# Mutating a nanobody against peroxiredoxin OsmC

A loop glutamate stands out at this site on OsmC, a bacterial peroxiredoxin, because both CDR1 and CDR2 of the starting nanobody reach it. Beside it run strands rich in threonines and charged residues, while a polar helix faces CDR3.

Target sequence: MKFTRNANANWKGTGMEGKGTITTQSTTLNKAQLSFKTRFAEGVGTNPEELVAAAHAGCFTMQLSFLLSEAGFVPEDLNTIAKVTFEDGTITLITLELTGVVPGITTEDFEKTAQKAKEICPISKLLNTEIALNVSLLS

Starting nanobody: QVQLQESGGGLVQAGGSLRLSCAVSGIIFSTYIMYWYRQAPGKQRELVAIIGTRGSIYYADSAKGRFTISRDNTKNTVYLQMDNLKPEDTAVYYCNAERRDVKYWGQGTQVTVSS

Modelled complex:
């Protein structure tokens, strides 16, 4: 299966004082604000680092749901927080914090399945950064 | 044979300090992400801190400002310095080593903080 997904960025002005927007193909983001403040300070809008976090959290969570289905489990809830650590001009670590409600699964099997999802999800394969995983099973 | 051996736990009064160590053998330590976890009686195991192979660090909220993770690749050891300890820090502390889809766990060391 082969497909392409598109996004657009526009920018006017200098890096420090300019204003930009990000639009995704689906228009889920539609001229979302991007600036020096939204990336490095407390501005209203988006930034590349949280967009990477969103993409990774979504990719990992969907991959995990597929693996759980293959193993015969139906999750009642999967919640993933992806935390992207930016330091000295580089993303140095992404931490995936997973909480699950998956009736019938053992903690051991849930952890093994989550570890596999981390390794095989396409965004994990794309990224050249360290990816850590913390797993909690509530049921 | 891979072994992770925690040490440095014990009984300490509130406000005190402890330094935990986890000595690792049977792997190329410098290529593993190292974690500290803890588990209090009747609670689920919770993350405390992470240190990457290149020294990037993440702290859980409960550890920020009081705990410091570090590693010494020449001694194949990860450390957790715990300062200003509180009774709610009472738990068994575990180290964990991860590379790709492989994880190894230590047996844990007990930390007890009395009020």

All structures and effects on binding here are computed rather than measured, and reflect how a structure prediction model judges the interface. Numbering is sequential along each chain and follows no antibody scheme. Each step mutates the working design, meaning the best nanobody so far, and is compared with it.

## Step 1: Ile33Val

Ile33 in CDR1 rests against that loop glutamate, target Glu130. Shortening it to valine brings a large predicted loss, so isoleucine stays. The variant cannot be placed reliably on the target, which suggests that even one carbon's worth of packing matters here.

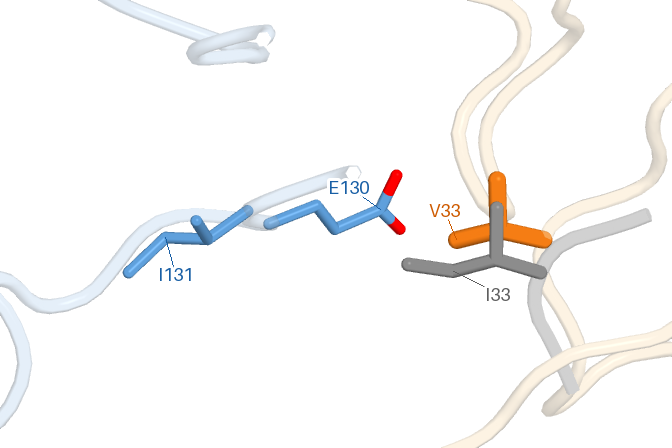
Ile33Val beside target Glu130 and Ile131, with the old side chain gray, the new one orange and target residues blue. Throughout, dashed lines are the polar contacts of just the one model drawn; only those that persist from model to model count as bonds in the text.

## Step 2: Arg100Lys

Arg100 in CDR3 only grazes Gln115, Lys118 and Glu119 on the target helix. With lysine the prediction is essentially unchanged, and the working design keeps arginine. Lys100 lies against target Glu119, so one long, positive side chain apparently substitutes for another.

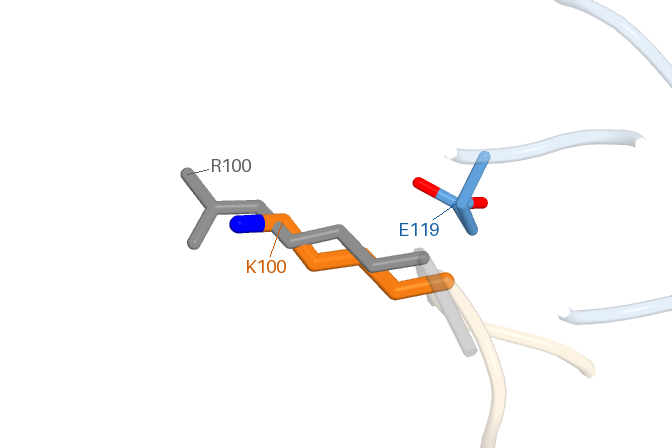
Arg100Lys near target Glu119.

## Step 3: Tyr58Asp

Tyr58 in CDR2 hydrogen-bonds to target Lys83 and Glu97 and packs against Lys83 and Thr95. Aspartate gives a predicted gain and joins the working design. It forms a salt bridge with target Lys83 and a hydrogen bond to Thr95. These probably outweigh both the lost ring packing and the repulsion from nearby target Glu97.

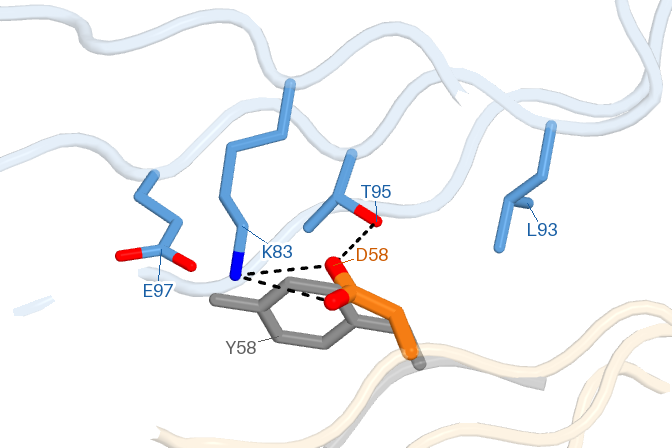
Tyr58Asp with target Lys83, Leu93, Thr95 and Glu97.

## Step 4: Thr53Gly/Val102Arg

Thr53 in CDR2 packs against target Glu130 and hydrogen-bonds to it through both backbone and side chain. Val102 in CDR3 has no lasting target contact. Together the mutations yield a predicted gain, and both are carried forward.

Gly53 keeps only the backbone bond, and Arg102 finds no steady partner. Elsewhere, binder Arg54 settles against target Glu130, and binder Arg100 gains a backbone hydrogen bond with target Gln115. Binder Glu98 comes close to the like-charged target Glu119, and binder Tyr35, Tyr37 and Ile50 lose some packing. Glycine may let the loop reseat, but neither mutation can be credited alone.

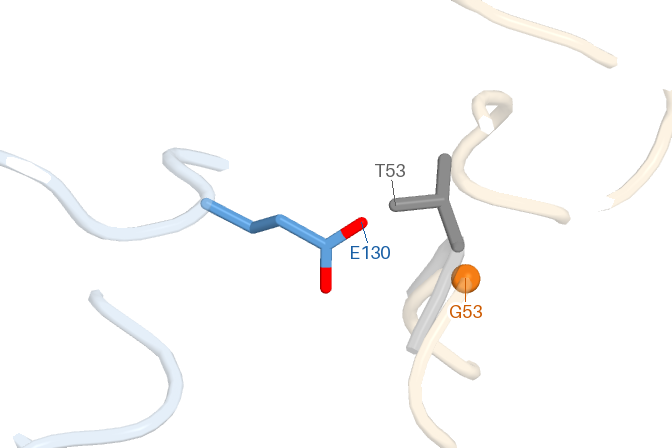
Thr53Gly beside target Glu130.

## Step 5: Arg100Thr

Binder Arg100 now has its backbone bond with target Gln115. Threonine produces a predicted loss and is dropped. That bond survives, but binder Arg54 leaves target Glu130. The local contacts explain little, though losing a positive charge near target Glu119 may contribute.

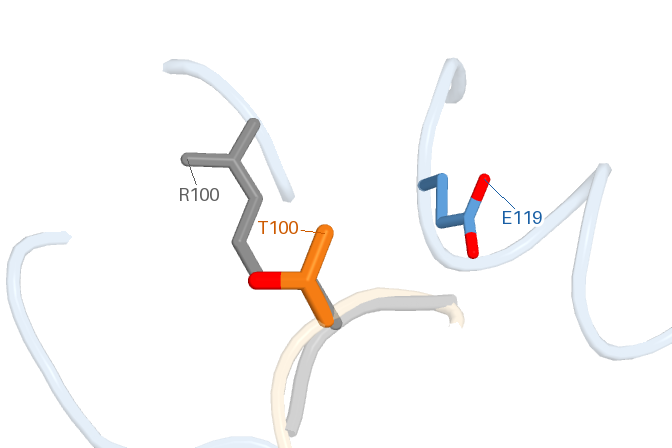
Arg100Thr near target Glu119.

## Step 6: Arg100Lys

Lysine is tried again, now replacing an arginine whose backbone bonds to target Gln115. There is no clear predicted gain or loss, so arginine remains. The bond persists, as it does with threonine, which points to charge or length as the difference between the two replacements.

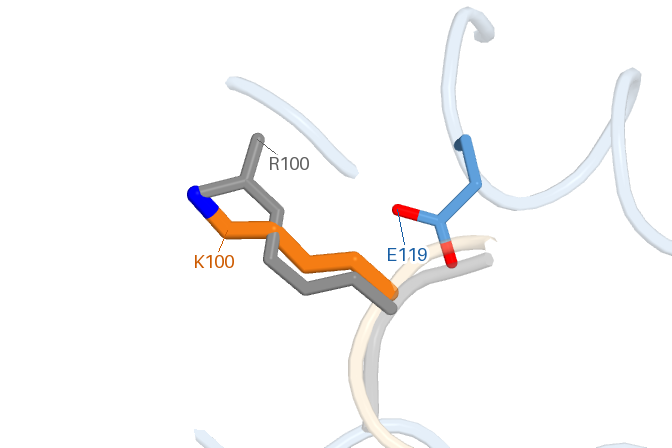
Arg100Lys alongside target Glu119.

## Step 7: Ile33Lys/Ser56Ile

Binder Ile33 sits on target Glu130 and Ala132. Ser56 in CDR2 hydrogen-bonds to target Glu87 and Thr92 and nestles against Thr92 and Leu93. The result is a large predicted loss, and neither mutation is kept. No dependable binding geometry emerges. Lysine puts a charge at a packing position and isoleucine removes a hydroxyl, so either or both could be responsible.

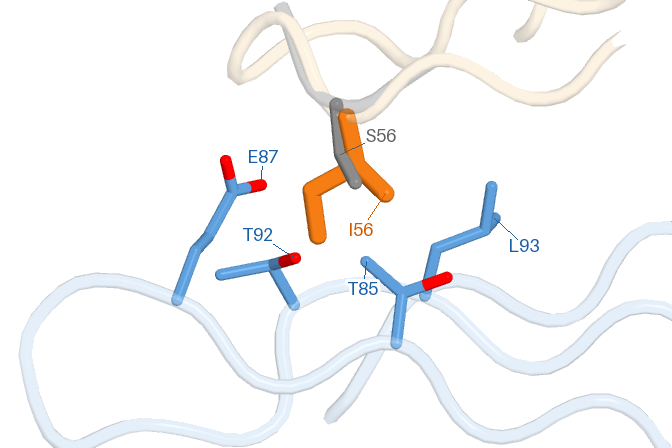
Ser56Ile, laid onto the earlier design's pose, with target Thr85, Glu87, Thr92 and Leu93.

## Step 8: Ser56Tyr

Here binder Ser56, with its bonds to target Glu87 and Thr92, changes alone. A large predicted loss follows, and serine stays. The model cannot settle on a complex. Tyrosine has a hydroxyl too, but its ring probably holds it too far out to make the same bonds.

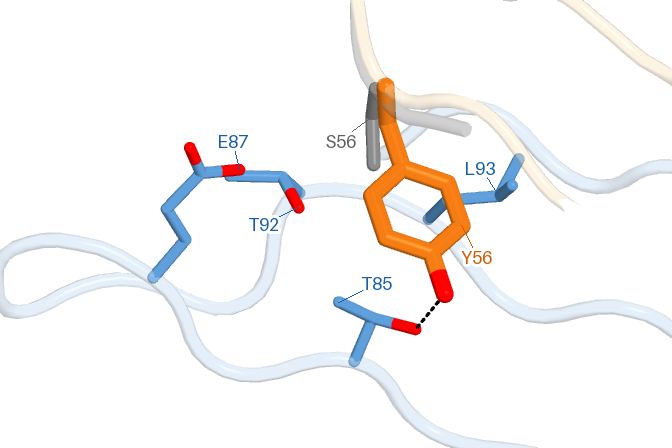
Ser56Tyr among target Thr85, Glu87, Thr92 and Leu93.

## Step 9: Asp58Trp

Binder Asp58 pairs with target Lys83 and bonds to Thr95. Tryptophan is rejected after a large predicted loss. It merely leans on target Glu97, while binder Tyr37 loses its hydrogen bond to target Asn134 and binder Arg54 slips off target Glu130. Besides removing the salt bridge, the bulky ring seems to disturb the wider interface.

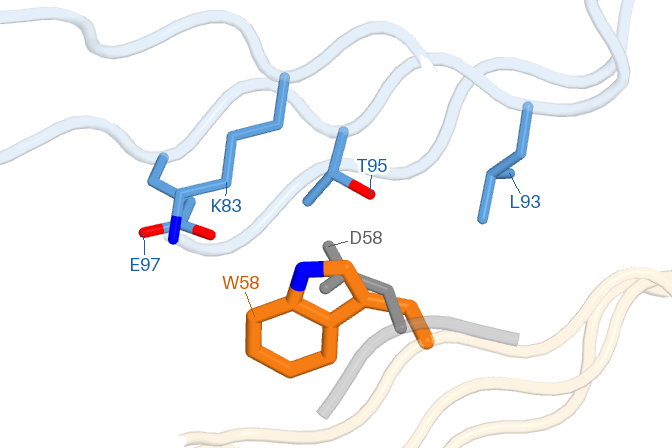
Asp58Trp with target Lys83, Leu93, Thr95 and Glu97.

## Step 10: Arg54Asp/Arg100Glu

Binder Arg54 lies against target Glu130, and binder Arg100 makes the backbone bond with target Gln115. Reversing both charges causes a large predicted loss, so both arginines stay. The variant has no trustworthy placement. Repulsion from target Glu130 and Glu119 is plausible, but the two effects cannot be separated.

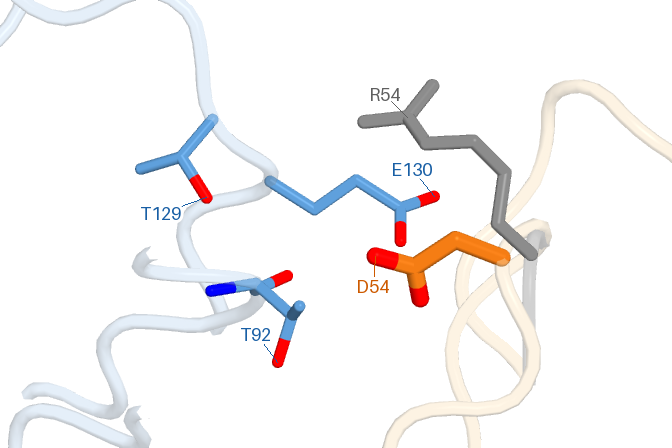
Arg54Asp, laid onto the earlier design's pose, with target Thr92, Thr129 and Glu130.

## Step 11: Ile33Val/Asp58Tyr

Binder Ile33 covers target Glu130 and Ala132, while binder Asp58 engages target Lys83 and Thr95. The predicted loss is large, and the pair is discarded. Val33 reaches Glu130 but not Ala132, Tyr58 resumes its original contacts in place of the salt bridge, and binder Arg54 loses its packing. Steps 1 and 3 suggest that both mutations contribute.

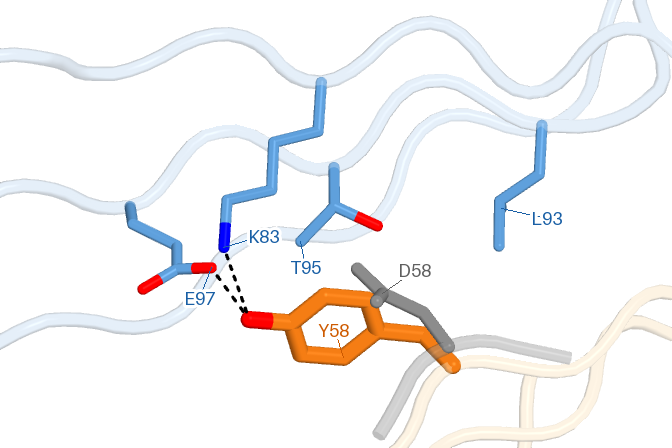
Asp58Tyr with target Lys83, Leu93, Thr95 and Glu97.

## Step 12: Lys103Arg

Lys103 in CDR3 just brushes target Gln115 and Leu133. Arginine delivers a predicted gain and enters the working design. It hydrogen-bonds to Gln115, and binder Ile50 regains its packing on target Thr95. The longer side chain and broad guanidinium group probably reach an amide that lysine engages poorly.

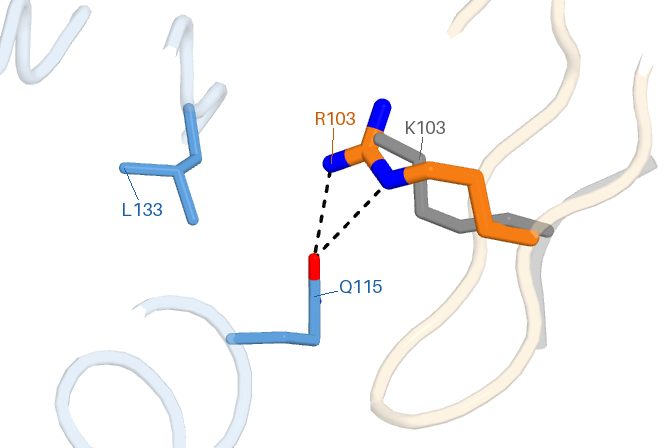
Lys103Arg near target Gln115 and Leu133.

## Step 13: Ile33Thr

Binder Ile33 still packs against target Glu130 and Ala132. Threonine leads to a large predicted loss and is not retained. It hardly reaches either residue, and a new backbone hydrogen bond between binder Arg54 and target Glu130 does not compensate. Like valine, threonine looks too short, and it is also more polar.

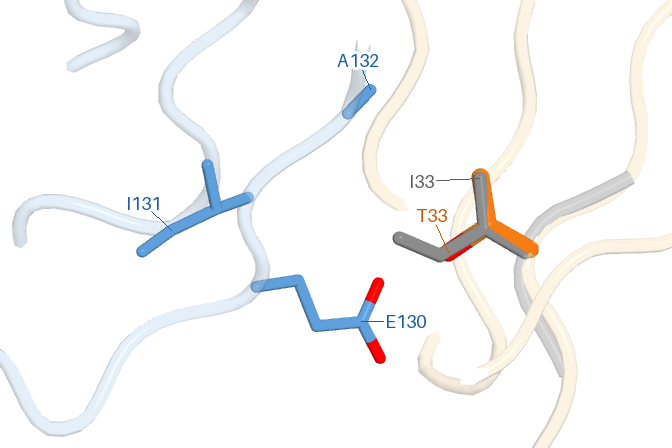
Ile33Thr beside target Glu130, Ile131 and Ala132.

## Step 14: Ser56Arg

Binder Ser56 bonds to target Glu87 and Thr92 and touches Leu93. With arginine comes a large predicted loss, leaving serine in place. Arg56 does form a salt bridge with Glu87 and packs against Thr92 and Leu93, but the bond to Thr92 disappears and binder Ile50 lifts off target Thr95. Close fit appears to matter more here than complementary charge.

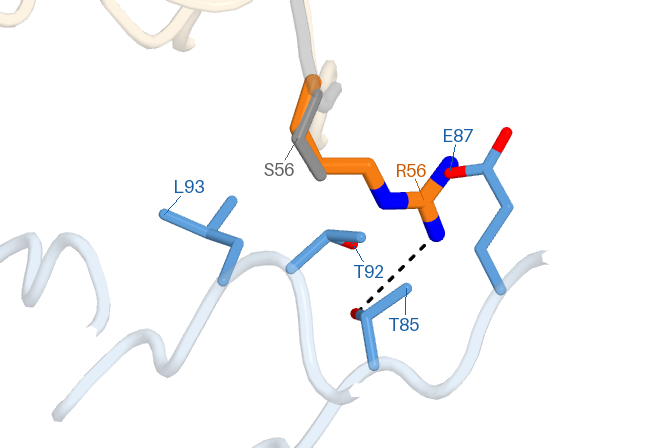
Ser56Arg among target Thr85, Glu87, Thr92 and Leu93.

## Step 15: Asp58Phe/Arg103Glu

Binder Asp58 holds target Lys83 and Thr95, and binder Arg103 bonds to target Gln115. This pair shows a large predicted loss and is set aside. Phe58 lies across target Lys83, Thr95 and Glu97 without polar bonds, and Glu103 makes no stable contact. Binder Tyr37 and Ile50 also lose their respective bond to target Asn134 and packing on Thr95. Each mutation removes polar contacts, so both may share the cost.

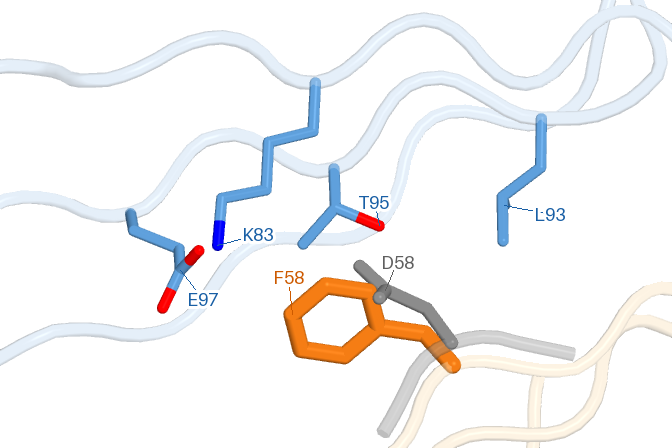
Asp58Phe with target Lys83, Leu93, Thr95 and Glu97.

## Step 16: Ser56Thr

This mutation adds a methyl group to binder Ser56, the partner of target Glu87, Thr92 and Leu93. Predicted binding holds about level, and serine is kept. Thr56 preserves the hydrogen bonds and packing and also touches target Thr85. A small side chain with a hydroxyl near the backbone seems to be what counts.

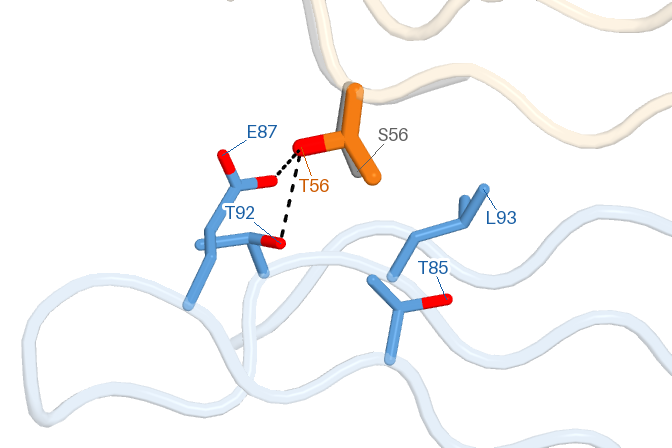
Ser56Thr among target Thr85, Glu87, Thr92 and Leu93.

## Step 17: Glu98Phe

Glu98 in CDR3 hydrogen-bonds to target Gln115 and forms a salt bridge with Lys118, close to Glu119. Phenylalanine incurs a large predicted loss, so glutamate stays. The ring packs against target Gln115, Lys118 and Leu133. Binder Arg100 and Arg103 lose their bonds to Gln115, and Arg103 replaces binder Arg45 as the partner of target Glu111. Glu98 probably anchors the polar network along this helix.

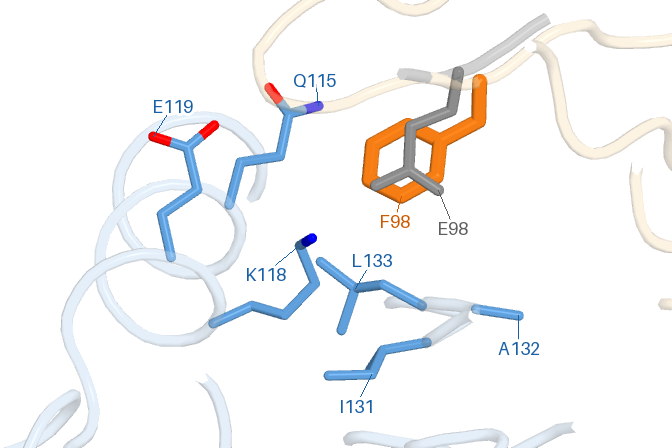
Glu98Phe with target Gln115, Lys118, Glu119, Ile131, Ala132 and Leu133.

## The resulting design: Thr53Gly/Tyr58Asp/Val102Arg/Lys103Arg

The best design combines steps 3, 4 and 12. It shows a large predicted gain over the starting nanobody, and its interface is modelled with confidence.

Final sequence: QVQLQESGGGLVQAGGSLRLSCAVSGIIFSTYIMYWYRQAPGKQRELVAIIGGRGSIDYADSAKGRFTISRDNTKNTVYLQMDNLKPEDTAVYYCNAERRDRRYWGQGTQVTVSS

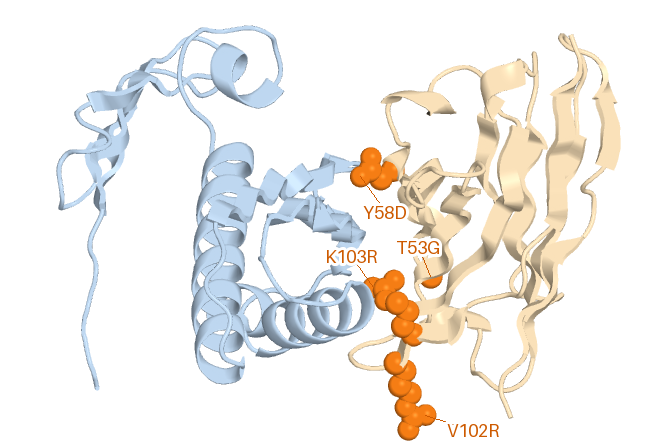
The whole final complex, with the target pale blue, the binder pale orange and side chains that differ from the start as orange spheres.

## What this target wants

Around target Glu130 and Ala132, the predictions favor a full-length isoleucine at binder position 33. Binder Gly53 and Arg54 also contact that glutamate, though neither is tested alone. Along the strands, they favor serine or threonine at 56 for target Glu87 and Thr92, and aspartate at 58 for target Lys83 and Thr95.

Against the helix, they favor glutamate at binder position 98 for target Gln115 and Lys118, arginine or lysine at 100, and arginine at 103. Binder Tyr35, Tyr37, Gln44, Arg45, Leu47 and Ile50 complete the interface, but their preferences are untested.

The predictions argue against shortening residue 33, putting bulky side chains at 56, trading the acids at 58 or 98 for aromatic rings, and removing the positive charge at 100. Acids at 54 and 103 are also suspect, although they appear only in double mutants.